User: The target is a DUF2202 domain-containing protein from Rhodospirillales. Its site is a largely helical surface, and the binder is a 67-residue minibinder.

Target sequence: MTCRRDMEPCGCSTPEGHGRCLTDAARAALLAALDMEYRAAAVYEAVLRRFGPMPPFTHVLRSEQRHAAVLGALLEGHGVAAPPSSYDPAQVSLPASLWEACEAAAAGKEASAERYDRDLLPAAEGHEEVRTVFLRLRDAALHCQLPAFRHWIELHRREEPTGDAA

Starting binder: MPRFSFSAAEELLKLEEEEFAFILQRERKKTGDARAAEEFAFASNSADVVFGRFIAARRRSSRRRRR

Computed backbone of the complex, before any changes:
């Protein structure tokens, strides 16, 4: 049986139905944001297993765990069960070096911020609380995590063998 | 049942921002400045406490909704 208000995943039955039930687009955006955090966390955990407890990956892994918890709680507050991560760090394919892992992670943070701007924030229109969290996570990617990766990329360049000037 | 606490999430993310600011400041200055180290420790410990409470609240909510 299909309801016209077909909001089974929402789980809410409020008389208002407004503002608290996520639109399909907003629900999909929240799940996509959570998946992005899960994927990033799996990558960083894989890096830490391969290379040891190295900054910036120690700091950014903690960051991704916090972000996933915030998004999960936001989903649950809207009556949507937050799925667990489907990513296994043991199955992650890593670049050959820590420097390359930092470069890939930096590019990943840029791509994440672009996805918030292009896709996720528009999909959350009308959901001010969701949009505020998305803006905070976008800003964390650009102003916290990305600078951390770029700092450590520069450190690795300085510690390369004497071929860096050539 | 506690709802999603926007204020708890905002506090956590602000403490994280402060944590990263101190990390980068310390690395750029290469300083053992006791004040900078103390500020990092405070921000980091505060974030851990808020995160722990955040996680515990989610677990209690989850358990109560099941039978």
């Amino acid at each position: 049986m299909t309801c016209r208000r077909d909001m089974e995943p929402c789980g809410c039955s409020t008389p208002e139905g407004h503002g608290r039930c996520l639109t399909d687009a907003a629900r999909a955006a929240l799940l996509a944001a959570l998946d992005m955090e899960y994927r990033a966390a799996a990558v960083y955990e894989a890096v830490l297993r391969r290379f040891g407890p190295m900054p910036p990956f120690t700091h950014v892994l903690r960051s991704e765990q916090r972000h996933a918890a915030v998004l999960g709680a936001l989903l649950e507050g809207h009556g949507v069960a937050a799925p667990p991560s489907s990513y296994d760090p043991a199955q992650v394919s890593l670049p050959a070096s820590l420097w390359e892992a930092c470069e890939a992670a930096a590019a990943g943070k840029e791509a994440s911020a672009e996805r918030y701007d292009r896709d996720l924030l528009p999909a959350a229109e009308g959901h001010e609380e969701v949009r505020t969290v998305f803006l905070r996570l976008r800003d964390a990617a650009l102003h916290c995590q990305l600078p951390a990766f770029r700092h450590w990329i520069e450190l690795h360049r300085r510690e390369e063998p004497t071929g860096d000037a050539a | 049942m506690p709802r999603f606490s926007f204020s708890a999430a905002e506090e956590l993310l602000k403490l994280e921002e402060e944590e990263f600011a101190f990390i980068l400041q310390r690395e750029r200055k290469k300083t053992g400045d006791a004040r900078a180290a103390e500020e990092f420790a405070f921000a980091s410990n505060s974030a851990d406490v808020v995160f722990g409470r955040f996680i515990a609240a989610r677990r209690r909510s989850s358990r109560r909704r099941r039978r």

How do they meet?

Expert: The binder's first helix lies across nonpolar and charged patches of the target, with its second helix alongside. All effects on binding here are estimated from modeled structures, and none has been tested experimentally.

User: What does Glu19Trp do? In the binder's first helix, Glu19 forms salt bridges with target Arg62 and Arg66.

Expert: Computed binding goes down, and the candidate has no reliable placement. A bulky, neutral ring may fit poorly beside those arginines.

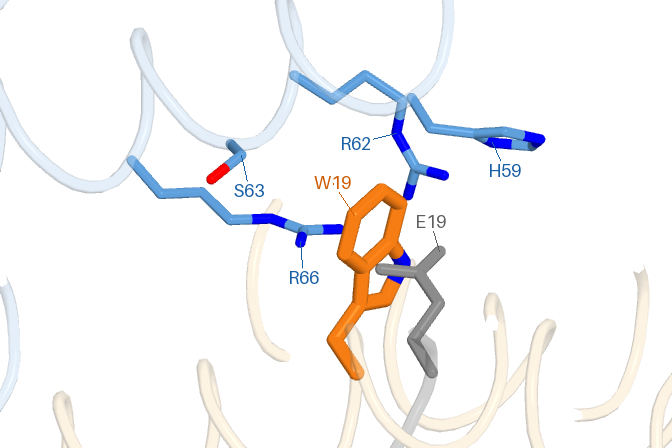
Glu19Trp is overlaid on the earlier pose near target Arg62 and Arg66, with the old side chain gray, the new one orange and target residues blue. Throughout, dashed lines are the polar contacts of just the one model drawn; a bond that most other predictions lack is treated as absent in the text.

User: And Phe4Thr + Glu16Trp + Ile23Tyr + Leu24Phe? Binder loop residue Phe4 touches target Val70, Ala73, Leu74 and Glu129. Along the first helix, Glu16 engages target Ser63, Arg66 and His67, Ile23 meets target His59, and Leu24 meets target Pro147, Ala148 and His151.

Expert: Computed binding drops sharply. No dependable pose emerges, and the blame cannot be assigned to one substitution.

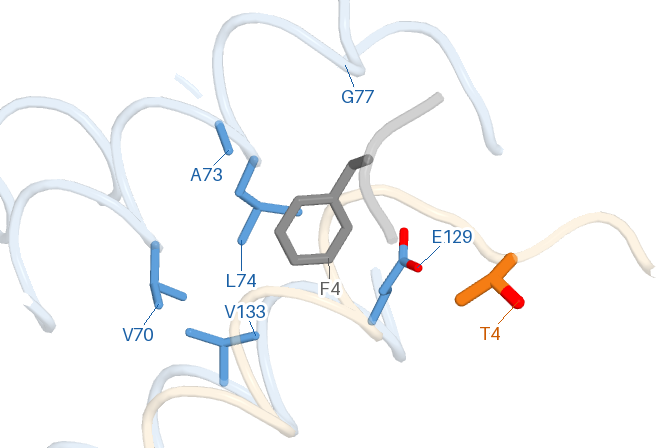
Phe4Thr is overlaid on the earlier pose beside target Val70, Ala73 and Leu74.

User: What about Lys14Thr, where the lysine only grazes target Arg136?

Expert: Computed binding goes up, making this the working design. Thr14 hydrogen-bonds to target Arg136, and binder Glu17 gains a salt bridge to it. Removing a positive charge probably makes that arginine easier to engage.

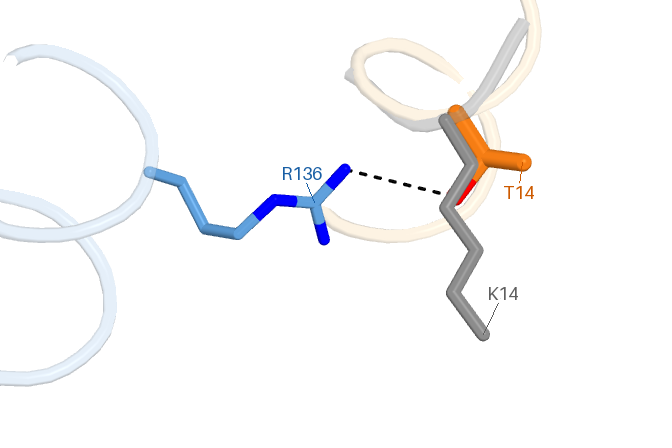
Lys14Thr is shown with target Arg136.

User: How does Glu16Asn + Phe20Leu + Glu27Asp fare? Binder Glu16 hydrogen-bonds to target Ser63 and His67, Phe20 rests against target His59, Val60, Ser63, Cys144 and Ala148, and Glu27 meets target Trp152.

Expert: There is a large fall in computed binding, with no trustworthy pose. Smaller side chains may fail to reach their partners.

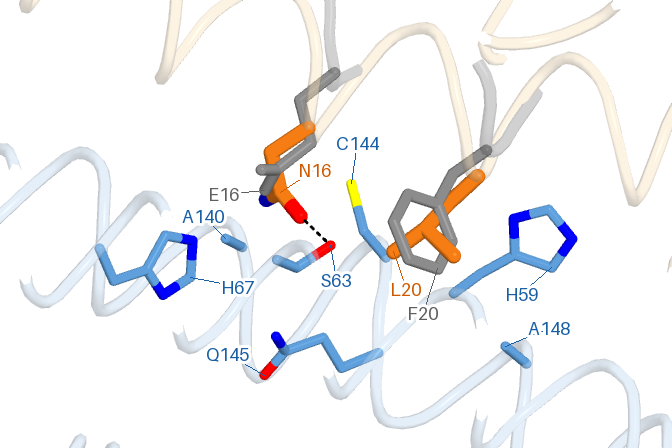
Phe20Leu + Glu16Asn appears among target His59, Ser63, His67 and Cys144.

User: Glu16Asp alone keeps the charge that pairs with target Arg66. What happens?

Expert: Computed binding goes down steeply, and the placement becomes uncertain. Aspartate is one carbon shorter, so reach seems to matter in this sequence background.

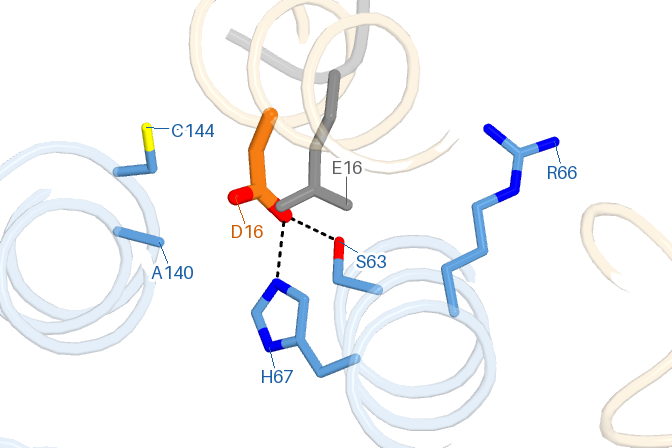
Glu16Asp is shown with target Ser63, Arg66 and His67.

User: And Glu27Gln, where the glutamate lies against target Trp152?

Expert: Computed binding holds about level, so the substitution is not kept. Gln27 touches target His151 and Trp152, and the charge appears dispensable.

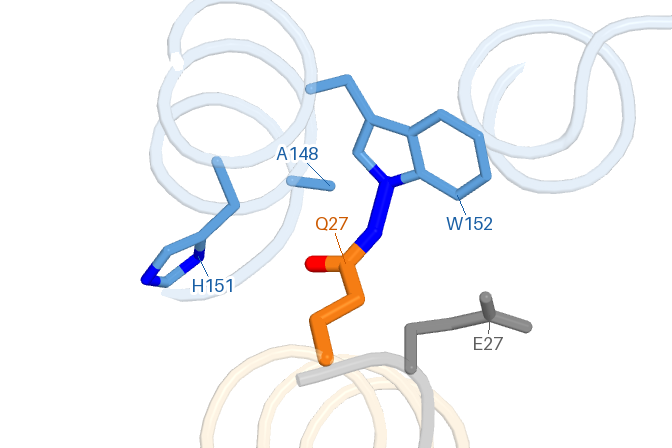
Glu27Gln sits beside target His151 and Trp152.

User: What of Glu16Asp + Ile23Phe + Glu27Gln + Ala47Val? Binder Glu16 has the same polar partners, Ile23 touches target His59 and Trp152, Glu27 shares that tryptophan, and second-helix Ala47 skims target Arg66.

Expert: This candidate sends computed binding far down and lacks a reliable pose. Glu16Asp is the likely cause, given its effect alone.

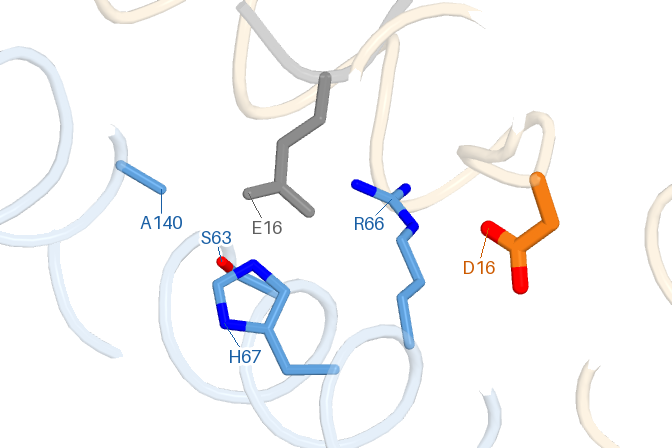
Glu16Asp is overlaid on the earlier pose near target Ser63, Arg66 and His67.

User: Does Ile55Leu matter? This second-helix isoleucine just brushes target Ala69.

Expert: Computed binding hardly moves, and Ile55 stays. Leucine is equally peripheral, which may explain the result, although binder Phe51 loses contact with target Gln65.

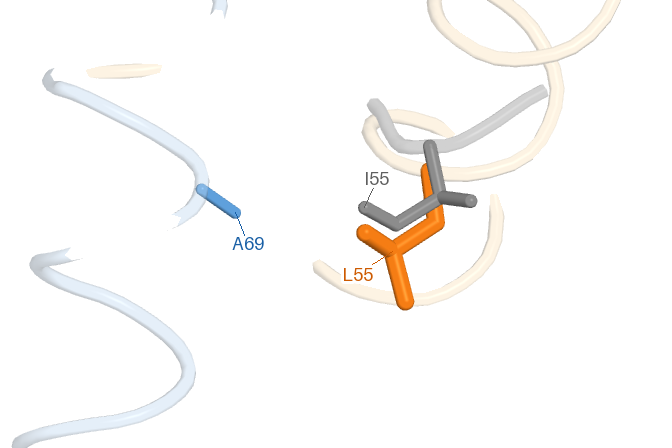
Ile55Leu is shown with target Ala69.

User: What about Phe20Trp, at the ring nestled between target His59, Val60, Ser63, Cys144 and Ala148?

Expert: It raises computed binding and joins the working design. Trp20 keeps most of that packing, reaches target Gln145 and hydrogen-bonds to target Ser63. A larger ring with a hydrogen-bond donor plausibly suits this partly polar pocket, despite some contacts lost elsewhere.

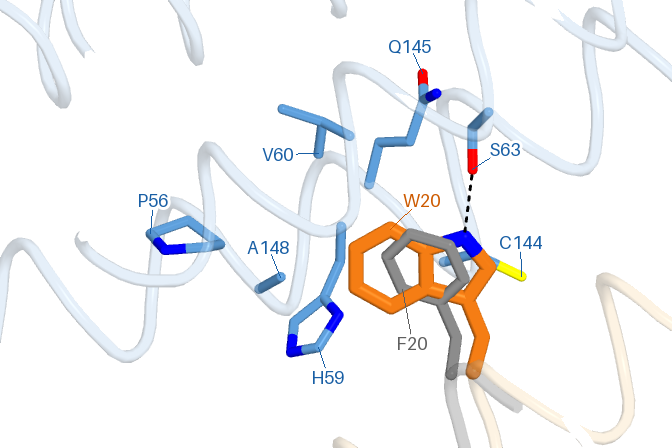
Phe20Trp appears among target His59, Ser63, Gln145 and Ala148.

User: And Glu16Tyr, replacing the hydrogen-bond partner of target Ser63 and His67?

Expert: Computed binding plunges, leaving no convincing pose. The aromatic ring may be too bulky for this polar spot, and it carries no negative charge.

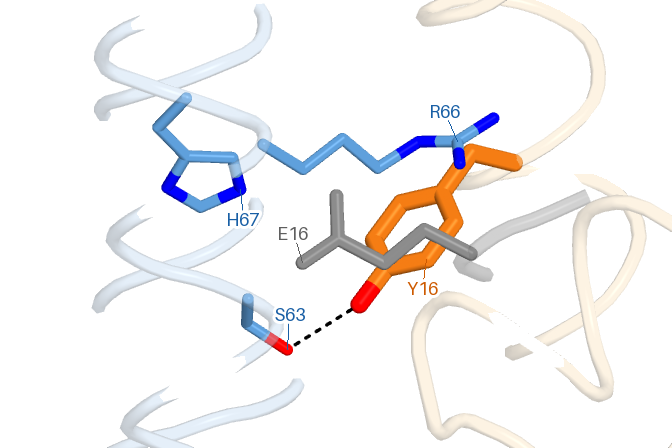
Glu16Tyr is shown with target Ser63, Arg66 and His67.

User: How about Ala9Ile + Ile23Phe + Glu27Gln? These first-helix residues touch target Val70, His59 and His151, respectively.

Expert: Computed binding rises, and all three are carried forward. Ile9 still meets target Val70, Phe23 adds target Pro55, and Gln27 has a backbone hydrogen bond with target His151. The larger nonpolar groups may fill space better, but their effects are not separated.

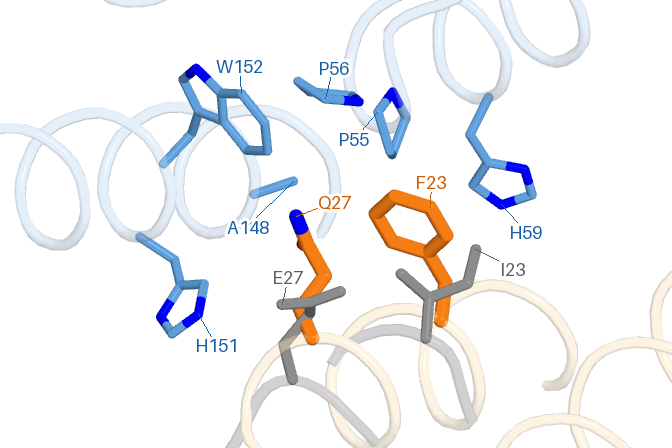
Ile23Phe + Glu27Gln appears with target Pro55, His59 and His151.

User: What does Leu13Phe + Phe23Leu + Gln27Asn + Phe51Met do? Binder Leu13 lies against target Arg136, Phe23 and Gln27 have the contacts just described, and second-helix Phe51 covers target Arg66 and Ala69.

Expert: Computed binding goes down a long way. Phe13 adds target Leu137 and Met51 adds target Gln65, but Leu23 loses target Pro55 and Asn27 scarcely reaches target His151. Binder Thr14 and Ser44 also lose hydrogen bonds, so the losses presumably outweigh the gains.

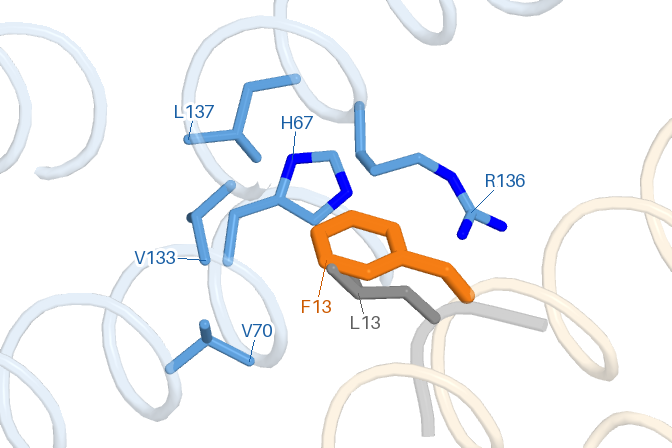
Leu13Phe is shown near target Val133, Arg136 and Leu137.

User: And Phe4Leu + Leu12Val + Glu17Arg + Phe40Asn? Binder Phe4 touches target Ala73, Leu12 grazes target Arg66 and Val70, Glu17 pairs with target Arg136, and second-helix Phe40 meets target His59.

Expert: Computed binding falls, and the binder shifts. Leu4 keeps its contact and Val12 remains marginal, while Arg17 trades the salt bridge for contact with target Cys144 and Asn40 disengages. Repulsion from target Arg136 could contribute.

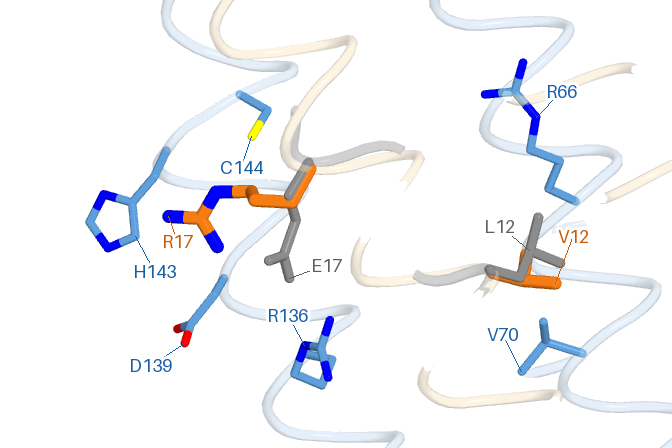
Glu17Arg + Leu12Val appears with target Val70, Arg136 and Cys144.

User: What about Ser44Lys? This second-helix serine hydrogen-bonds to target Arg62.

Expert: Computed binding is essentially unchanged, so Ser44 remains. Lys44 lies against that arginine, and binder Glu19 gains a hydrogen bond to target His59, perhaps offsetting the repulsion between positive charges.

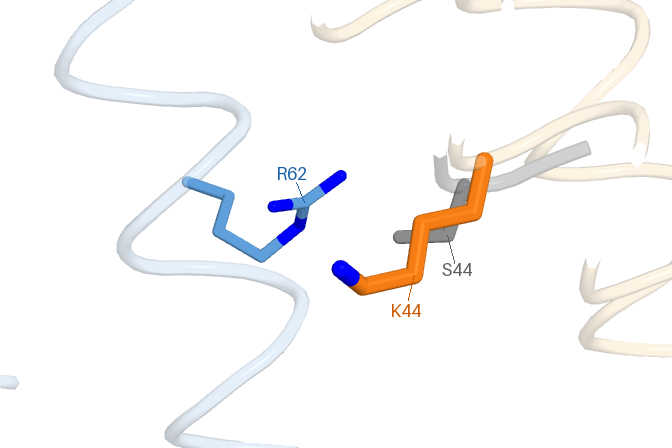
Ser44Lys is shown beside target Arg62.

User: How does Glu10Leu + Glu16Asp + Glu19Ala + Ser62Arg fare? Binder Glu10 skims target Arg136, Glu16 bonds to target Ser63 and His67, and Glu19 engages target His59, Arg62 and Arg66. Second-helix Ser62 has no lasting partner.

Expert: Computed binding goes up, and this becomes the working design. Asp16 keeps the hydrogen bonds and pairs with target Arg66, while binder Arg62 forms a salt bridge with target Glu76. Leu10 and Ala19 make only glancing contact. Since Glu16Asp alone is harmful in the earlier background, context seems decisive: Trp20 or the removal of Glu19 might accommodate the shorter acid, but no candidate isolates this.

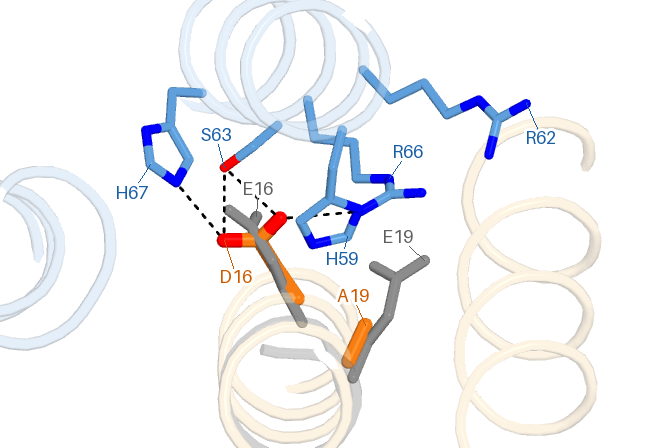
Glu16Asp + Glu19Ala appears with target Arg62, Ser63, Arg66 and His67.

User: And Arg3Glu + Leu10Thr + Gln27Met + Arg65Glu? Binder loop residue Arg3 touches target Glu16, Leu10 brushes target Thr132 and Arg136, Gln27 hydrogen-bonds to target Trp152, and Arg65 grazes target Glu76 and Gly79.

Expert: Computed binding drops heavily. Glu3 and Glu65 lose touch with the target, Thr10 stays marginal, and Met27 keeps its packing but loses the hydrogen bond to target Trp152. Placing acids near target glutamates may be part of the cost.

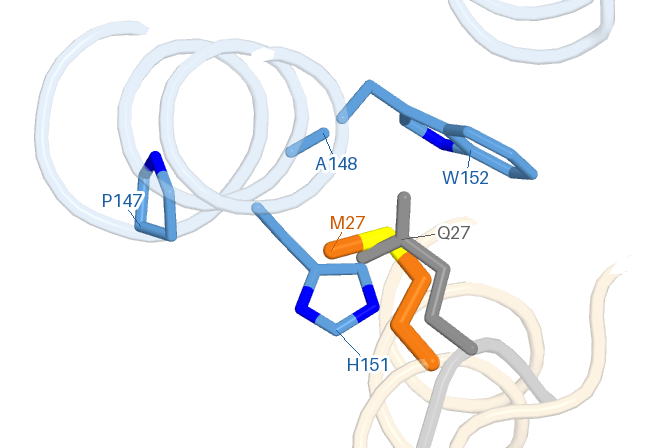
Gln27Met is shown with target Ala148, His151 and Trp152.

User: What does Asp48Glu do to the second helix's salt bridge with target Arg66?

Expert: Computed binding stays about the same, and Asp48 is retained. Glutamate makes the same bridge, suggesting either length serves.

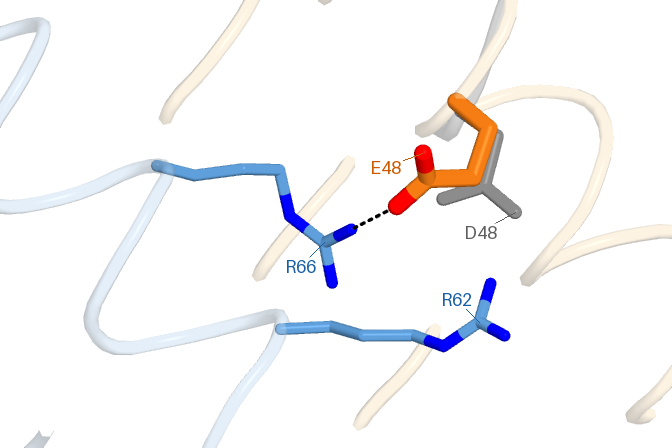
Asp48Glu sits near target Arg62 and Arg66.

User: What about Phe4Tyr + Phe23Ser + Ala47Ser + Arg62Tyr? Binder Phe4 contacts target His18 and Ala73, Phe23 covers target Pro55, His59 and Ala148, Ala47 skims target Arg66, and binder Arg62 pairs with target Glu76.

Expert: Computed binding goes far down, and the pose moves. Tyr4 and Ser23 hydrogen-bond to target Glu129 and His59, respectively, while Ser47 and Tyr62 find no stable partner. Losing the ring at position 23 and the salt bridge probably contributes.

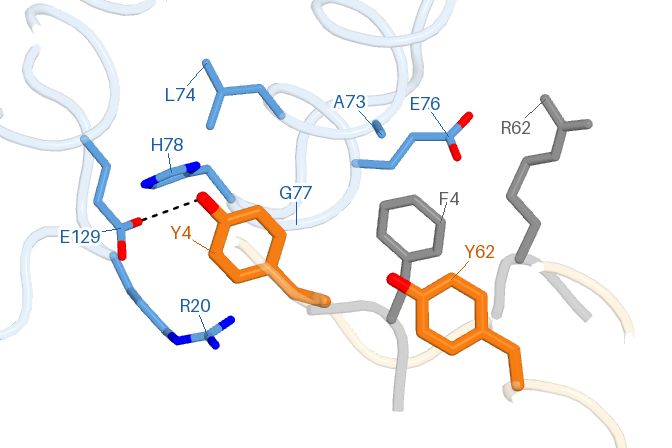
Phe4Tyr + Arg62Tyr appears with target Leu74, Glu76 and Glu129.

User: Which design comes out best overall?

Expert: It carries Ala9Ile + Glu10Leu + Lys14Thr + Glu16Asp + Glu19Ala + Phe20Trp + Ile23Phe + Glu27Gln + Ser62Arg. Its computed binding is far above the start's, and its interface is confidently predicted.

Final binder: MPRFSFSAILELLTLDEEAWAFFLQRQRKKTGDARAAEEFAFASNSADVVFGRFIAARRRSRRRRRR

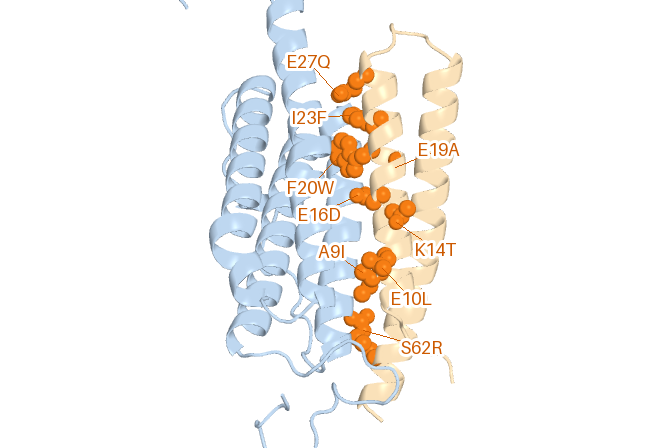
The final complex shows the target in pale blue and the binder in pale orange, with side chains that differ from the start as orange spheres.

User: What does this target want from a binder?

Expert: The predictions favor tryptophan at binder position 20, in the pocket around target His59 and Cys144, and an acid at 16 facing target Ser63, Arg66 and His67. The acid's preferred length appears to depend on its surroundings. Near target Arg136, they favor threonine over lysine at 14, alongside binder Glu17.

Nonpolar binder residues 6, 9, 12, 13, 51 and 54 cover the surface around target Ala69, Val70 and Val133. Binder Phe23, Leu24 and Gln27 extend the packing around target Ala148, an acid at 48 pairs with target Arg66, and binder Arg58 and Arg62 pair with target Glu76. Support for these comes mostly from modeled contacts and combined substitutions.

The predictions argue against bulky aromatics at 16 or 19. Less certainly, they also disfavor smaller side chains at 20 or 23, a positive charge at 17, and acids at 3 or 65.